A glutamate on one loop of our target offered something unusual, a hydrogen bond from its main chain directly to the main chain of the starting nanobody. That target was a DUF3558 domain-containing protein from Actinoalloteichus. The structures and binding changes that follow were all predicted by computation, and none was observed in an experiment.

The target sequence: MTRSLSTRRWTAAPTAFVLAGAIAGCTTAEAGRSLPVEEGPTAVDTSSAHPGASGTPDATVGEKLAAMHPCEVLSDEQLDGIGLDPATATLDDVGVIYACNYRPGPGIRPSVALNLDTYGGVDTLELTNYQPEETQVGSLRALRITDSLDIEFCQFALDLDGEATVSVMVRGIRDGGSTDEPCEMAERVATAVEPLLPR

The starting nanobody: EVQLAESGGGLVEPGGSLRLSCAASGRTGAFFRNGWGRQAPGKQRELVATIYFYFLIFYVDSVKGRFTISRDNAKNTVYLQMNSLKPEDTAVYYCNARPGSFLHDEDDSWGQGTQVTVSS

This is the structural model for those sequences.
């Protein structure tokens, strides 16, 4: 049993299949936000993952969010307090998704994802198949989103000035847990995240 | 394992329309992504339209405004409405799904494909 806390290694799978740069993403803006991700800025010298020029006092909320890393929003202490294991943190940076995934432990339910969405606020989400309910987390307008076909799912989507969305998605119920657990976990994580988000 | 069954391909004139369907079975629940790719003769397969978790939709630029992806969760089926078809849309269209019941540890599944031919 080896714990490597000092070296977080993201095993980069060799994604040598289709996207060797032949397809230029395009400007898309539809209900549900059809956005190309492959054409993101290639500021390789100054930026790391999804660069933003945020850091000035005049930056928009979306620009400030773009400068954040989803796996660095919550501290190890906060994750422990919520019942999530920092060692399970796994980054998803695929397509339009920029999220960190957590679990209470390896293979242990539920799974929790914190997604930083700079493409629009909660009113631009495609929710036709779901049951959104208006709510509030701290000072932020939020949607609590459930799925009548999946009682193990709950998501809180926090609105940032109609410009961006931070989502906490929970899937799964711990063995012996209640059907309330997904939304209770999602709300608990959203509550911890809310004070850390740009305004 | 998820099984994907496409239907709705065919031969159509330029400017015509087709609606593709893809029913998923074998494994239920939410998908990290579910949608459509295509492979034209002599080219690499490309994603065309995809619904991701967090309720986000991607379209490749060449189809934006002409193609519409939608999903019926009750039927576990994803659709691609293709309008204003052009000869360059000629390809085998593949259903794509990536399950997402836990951490990001499952591979994409692809259907066997359905031929779409747009001839002038």
């Amino acid at each position: 049993m080896t714990r490597s806390l000092s070296t977080r290694r993201w095993t980069a799978a060799p994604t040598a299949f289709v996207l060797a740069g032949a397809i230029a993403g395009c400007t898309t803006a539809e209900a549900g936000r059809s956005l190309p991700v492959e054409e993101g800025p290639t500021a390789v010298d100054t930026s790391s993952a999804h660069p933003g020029a945020s850091g000035t006092p005049d930056a928009t909320v979306g620009e400030k969010l773009a400068a954040m890393h989803p796996c660095e929003v919550l501290s190890d202490e906060q994750l422990d307090g919520i019942g999530l294991d920092p060692a399970t943190a796994t980054l998803d940076d695929v397509g339009v998704i920029y999220a960190c995934n957590y679990r209470p432990g390896p293979g242990i339910r539920p799974s929790v994802a914190l997604n930083l969405d700079t493409y629009g606020g909660v009113d631009t989400l495609e929710l036709t198949n779901y049951q959104p309910e208006e709510t509030q987390v701290g000072s932020l307008r939020a949607l609590r989103i459930t799925d009548s076909l999946d009682i193990e799912f709950c998501q809180f989507a926090l609105d940032l000035d109609g410009e961006a969305t931070v989502s906490v998605m929970v899937r799964g119920i711990r063995d012996g847990g209640s059907t309330d657990e997904p939304c209770e976990m999602a709300e608990r994580v959203a509550t911890a995240v809310e004070p850390l988000l740009p305004r | 394992e998820v099984q994907l069954a496409e239907s709705g391909g065919g031969l159509v004139e330029p400017g015509g329309s087709l609606r593709l369907s893809c029913a998923a079975s074998g494994r239920t629940g939410a998908f990290f992504r579910n949608g459509w790719g295509r492979q034209a003769p002599g080219k690499q397969r490309e994603l065309v339209a995809t619904i991701y978790f967090y309720f986000l939709i991607f379209y490749v630029d060449s189809v934006k405004g002409r193609f519409t992806i939608s999903r019926d969760n009750a039927k576990n089926t994803v659709y691609l409405q293709m309008n204003s078809l052009k000869p360059e849309d000629t390809a085998v269209y593949y259903c794509n799904a990536r399950p997402g019941s836990f951490l990001h540890d499952e591979d994409d599944s692809w259907g066997q494909g359905t031929q779409v031919t747009v001839s002038s």

We number each chain sequentially, without an antibody scheme. The glutamate was Glu126, and its partner was Phe55 in the binder's CDR2. Nearby, binder Tyr52, Phe53, Tyr54 and Leu56 covered a largely nonpolar target surface including Val96, Ile97 and Met169. This design was our first running best.

The first mutant, Y52W/Y54H, was predicted to diminish binding sharply. Both CDR2 tyrosines had rested on target Ile97, with Tyr52 also reaching Val96 and Tyr54 reaching Ala113, Asn115 and Met169. The mutant could not be placed reliably, so we could not tell whether the bulkier tryptophan or the more polar histidine mattered more.

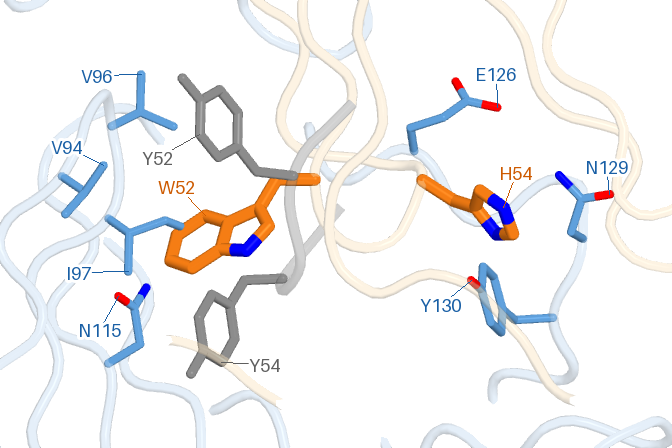
Y52W/Y54H is laid onto the earlier pose near Val96, Ile97 and Asn115, with old side chains gray, new ones orange and target residues blue. Throughout, dashed lines are the polar contacts of just the one model drawn; the text follows the consensus of the predictions, so the two can differ.

With Y52L/F55W, predicted affinity decreased steeply. Binder Phe55 had nestled among target Leu125, Leu127, Tyr130, Ile145 and Phe153. Tryptophan may have been too large there, and leucine may have covered less than Tyr52, but no dependable pose emerged to check either idea.

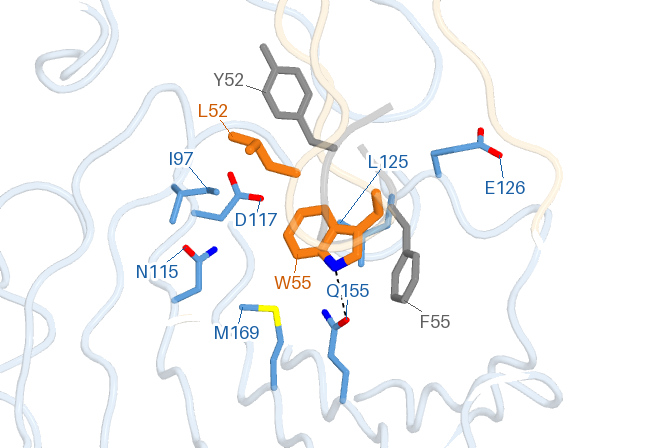
Y52L/F55W is shown near target Ile97, Leu125 and Glu126.

For L56A/Y59W, the modelled interaction got weaker. Binder Leu56 had lain against target Val96 and Asp117, whereas alanine only grazed Leu125. Position 59, marginal before, held no stable contact as tryptophan. The binder shifted and Phe55 lost some packing, suggesting that shortening its neighbour removed useful support.

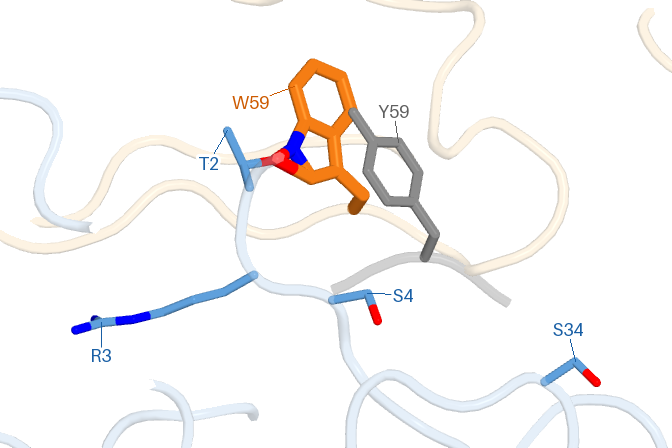
Y59W is shown near target Thr2, Arg3, Ser4 and Ser34.

F55W/L56Y was inferior to the running best by the score. It put larger rings at adjacent CDR2 positions, which had faced the target's Glu126 loop and Asp117. Crowding was plausible, though the pose was too uncertain to show it.

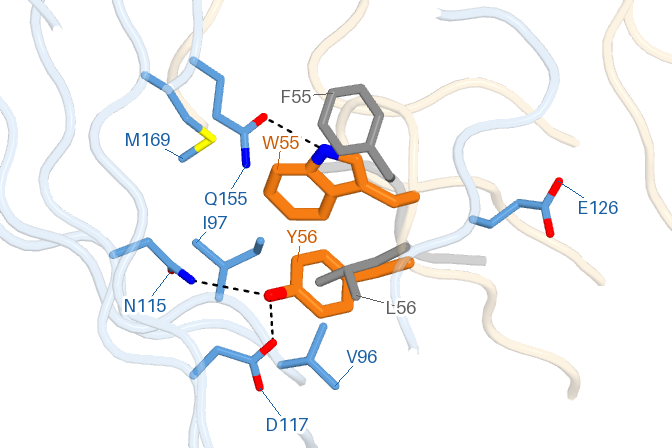
F55W/L56Y is shown near target Val96, Asp117 and Glu126.

F55N/F58Y was predicted to boost binding greatly, and it became the running best. Binder Asn55 gave up most of the phenylalanine's packing, but kept the main-chain bond to target Glu126, touched Leu127 and hydrogen-bonded to Gln155. Position 58 moved from target Leu35 to Leu5 and Val96. As the pose adjusted, CDR3 gained contacts with target Val112 and Asp92. A smaller residue at 55 perhaps allowed better seating, although the two mutations were not separated.

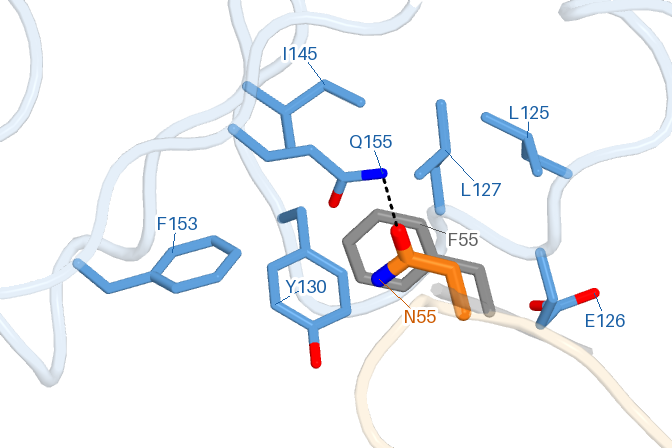
F55N is shown among target Glu126, Leu127 and Gln155.

Y52L/F102Y made the modelled interaction much weaker. In CDR3, Phe102 had sat against target Asn101, Arg103, Ser111 and Val112, where an added hydroxyl might fit poorly. But the mutant had no trustworthy placement, and Y52L had already featured in one large predicted loss.

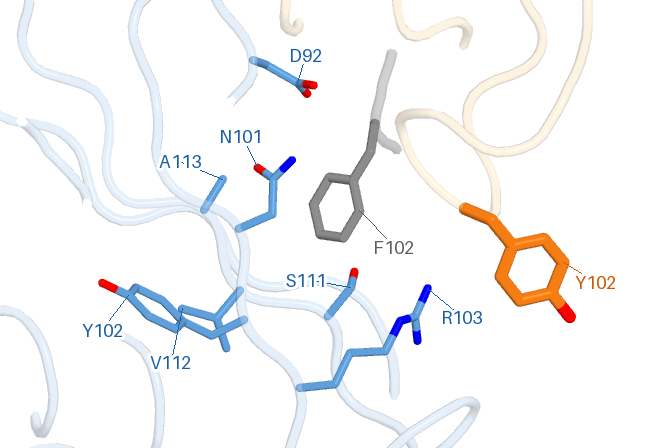
F102Y is laid onto the earlier pose near target Asn101, Arg103 and Val112.

Predicted affinity increased with N55L/L56R, which we carried forward. Binder Leu55 kept the Glu126 bond and exchanged the Gln155 hydrogen bond for packing against target Tyr130 and Ile145. At 56, leucine had merely touched the acidic Asp117 of the target. Arginine formed a salt bridge with it, hydrogen-bonded to Thr124 and the Gly120 backbone, and lay along Val96 and Tyr119. A long chain with a charged tip seemed well suited to this mixed patch, though Leu55 may have shared the credit.

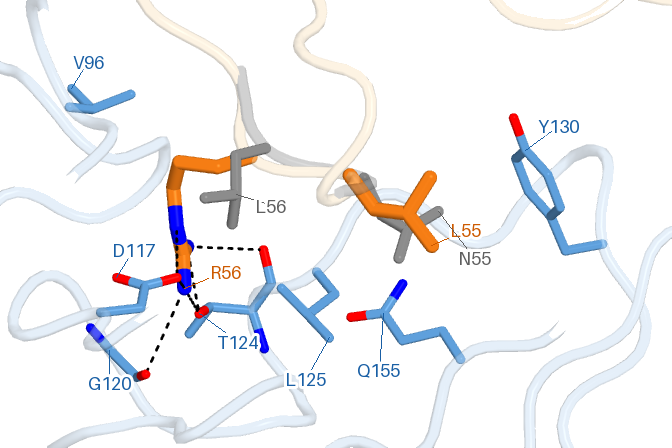
N55L/L56R is shown near target Asp117, Thr124 and Tyr130, with the old binder laid onto the new pose.

Y52I/I57N was far inferior by the score. Binder Ile52 still touched target Ile97 but no longer Val96, while Asn57 met Glu126 as isoleucine had. The binder took a different pose altogether, so the tyrosine ring may have helped to set its orientation.

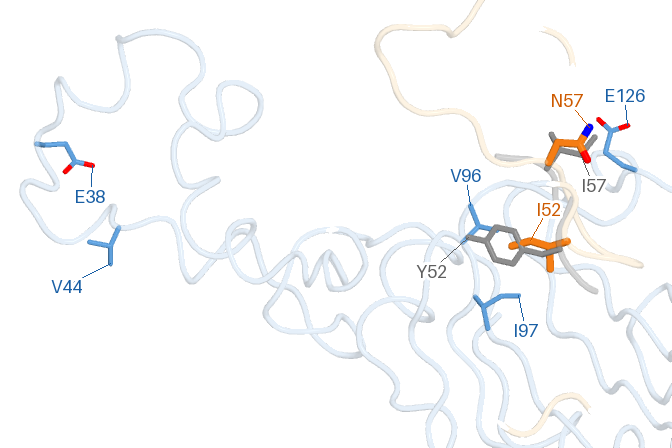
Y52I/I57N is shown near target Val96, Ile97 and Glu126.

L55I/I57L left predicted affinity essentially unchanged, and the running best stayed. Binder Ile55 traded target Tyr130 and Ile145 for Ile97 and Met169 while retaining the Glu126 bond, and Leu57 still leaned on Glu126. Binder Tyr54 gained contacts as Phe53 lost some, and these changes apparently balanced.

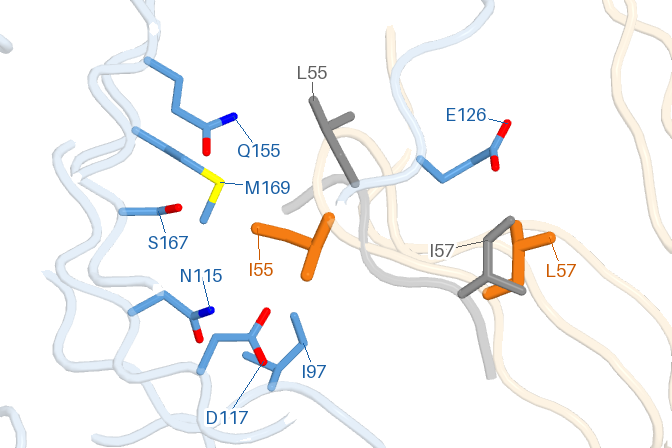
L55I/I57L is shown near target Ile97, Glu126 and Met169.

R33I/H104L was predicted to diminish binding severely. Both binder residues had only brushed the target, near acidic side chains such as Glu38 and Asp92. Ile33 made no lasting contact, Leu104 reached target Arg8 and Arg103, and CDR1's Phe32 came away from Val94 and Ile97. Losing that nonpolar contact, or some favorable charge, could have contributed.

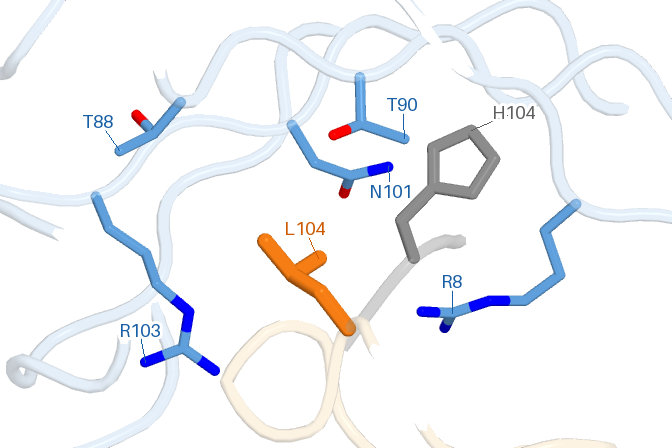
H104L is shown near target Arg8 and Arg103, with the old binder laid onto the new pose.

With F32R/Y58H, the modelled interaction stayed about as strong, and neither mutation was kept. Binder position 32 exchanged its packing on target Val94 and Ile97 for a salt bridge to Asp92, while His58 held Val96 and added Tyr119. The new ion pair may have offset the lost nonpolar contact.

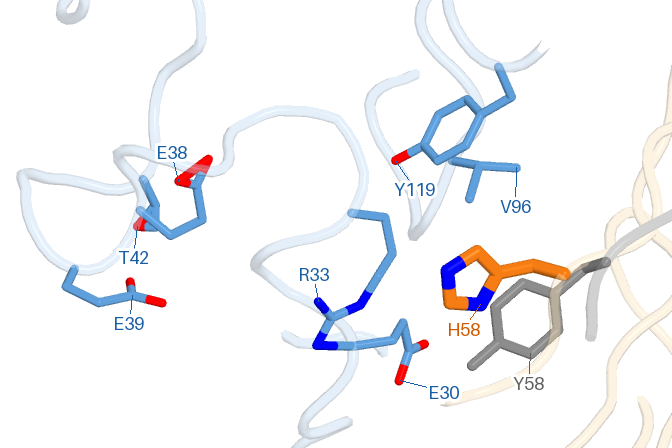
Y58H is shown near target Glu38, Val96 and Tyr119.

A30G/F53I was superior by the score and became the running best. Both residues actually touched less. Gly30 in CDR1 only skimmed target Arg171, which alanine had pressed against, and Ile53 kept Met169 but left Phe153 and Arg171. Elsewhere, binder Tyr52 gained target Glu38 and binder Phe102 gained target Arg103. Trimming may have let the nanobody settle, but the local contacts alone did not explain the gain.

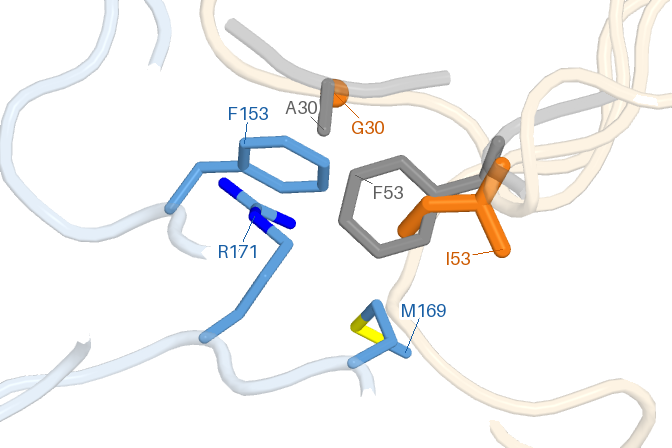
A30G/F53I is shown beside target Phe153, Met169 and Arg171.

Predicted affinity decreased with F32L/L103D. Binder Leu32 reached the same Val94 and Ile97 as phenylalanine. Binder Leu103 had packed against target Asp92 and Val94, with a backbone hydrogen bond to the former, and aspartate held none of this. Repulsion from Asp92 was a likely contributor, and binder Tyr52 also lost its hydrogen bond to Glu38.

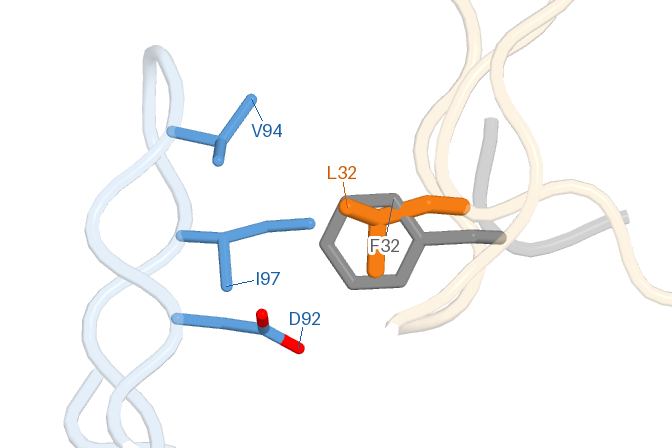
F32L is shown beside target Asp92, Val94 and Ile97.

S101T/D105L weakened the modelled interaction. In CDR3, Ser101 had been only lightly engaged, but Asp105 had formed a salt bridge with target Arg103. Neither replacement kept a consistent contact, and binder Phe102 slipped off Val112. The missing charge pair was the simplest explanation.

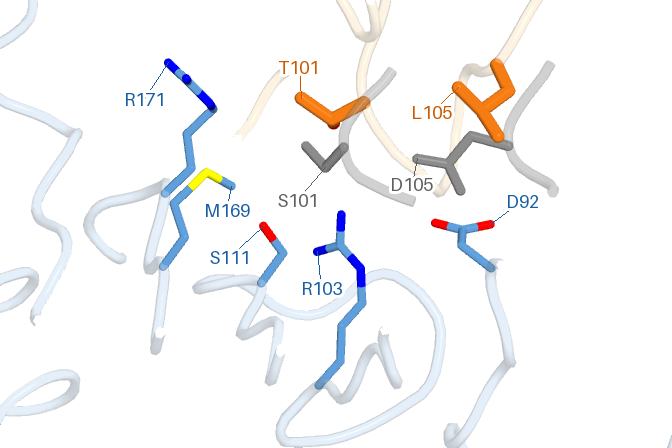
S101T/D105L is shown near target Arg103, Ser111 and Arg171.

R56Y/D105Q was predicted to diminish binding drastically. It removed the binder charges that had paired with target Asp117 and Arg103, and no reliable pose remained. Neutral side chains can hydrogen-bond, but presumably could not replace those two salt bridges.

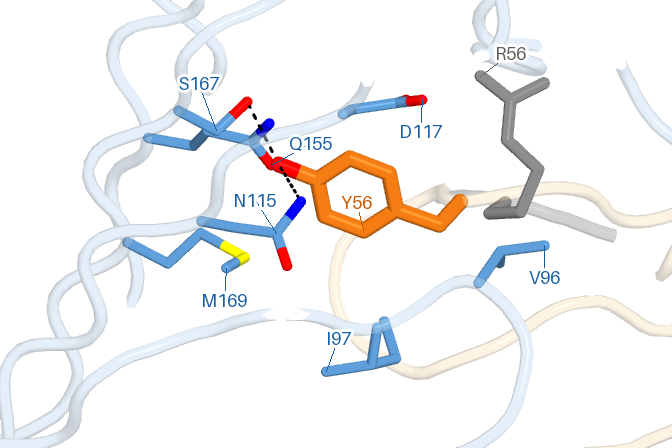
R56Y is shown near target Val96, Asn115 and Asp117.

The overall best therefore carried A30G/F53I/F55L/L56R/F58Y. It had a confidently modelled interface and was predicted to bind far better than the starting nanobody.

Its sequence: EVQLAESGGGLVEPGGSLRLSCAASGRTGGFFRNGWGRQAPGKQRELVATIYIYLRIYYVDSVKGRFTISRDNAKNTVYLQMNSLKPEDTAVYYCNARPGSFLHDEDDSWGQGTQVTVSS

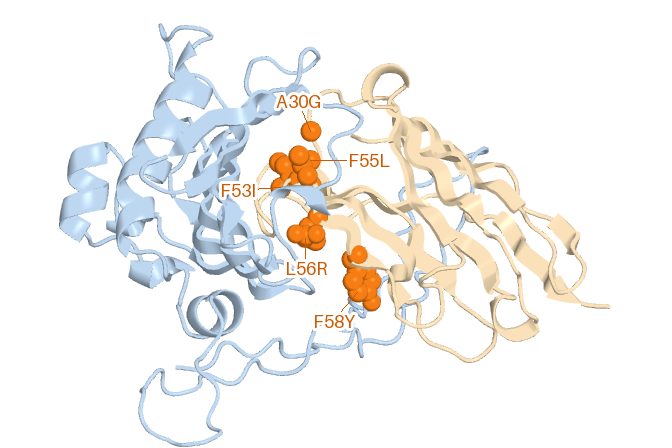
The final complex is shown with the target pale blue, the binder pale orange and the side chains that differ from the start as orange spheres.

So what did this target want? Because mutations came in pairs, the lessons remained inferences. The predictions favored a CDR2 with Tyr52 and Tyr54 over the target's Val96, Ile97 and Met169 surface, and a compact nonpolar residue at 53. At 55, they favored a medium-sized side chain such as leucine or isoleucine, with the main chain bonded to Glu126. They favored arginine at 56 for target Asp117, and tyrosine at 58 beside Glu38 and Val96.

Around that core, the favored binder had Phe32 and Leu103 against target Val94, Phe102 against Val112, and an acidic residue at 105 facing Arg103. Its framework residues Arg71 and Asn73 hydrogen-bonded to target Asn129. The predictions argued against replacing Tyr52, putting tryptophan at 55 or alanine or tyrosine at 56, placing an acid at 103, and giving up either salt bridge. Even the lightly engaged Arg33 and His104 were better left alone than both made nonpolar.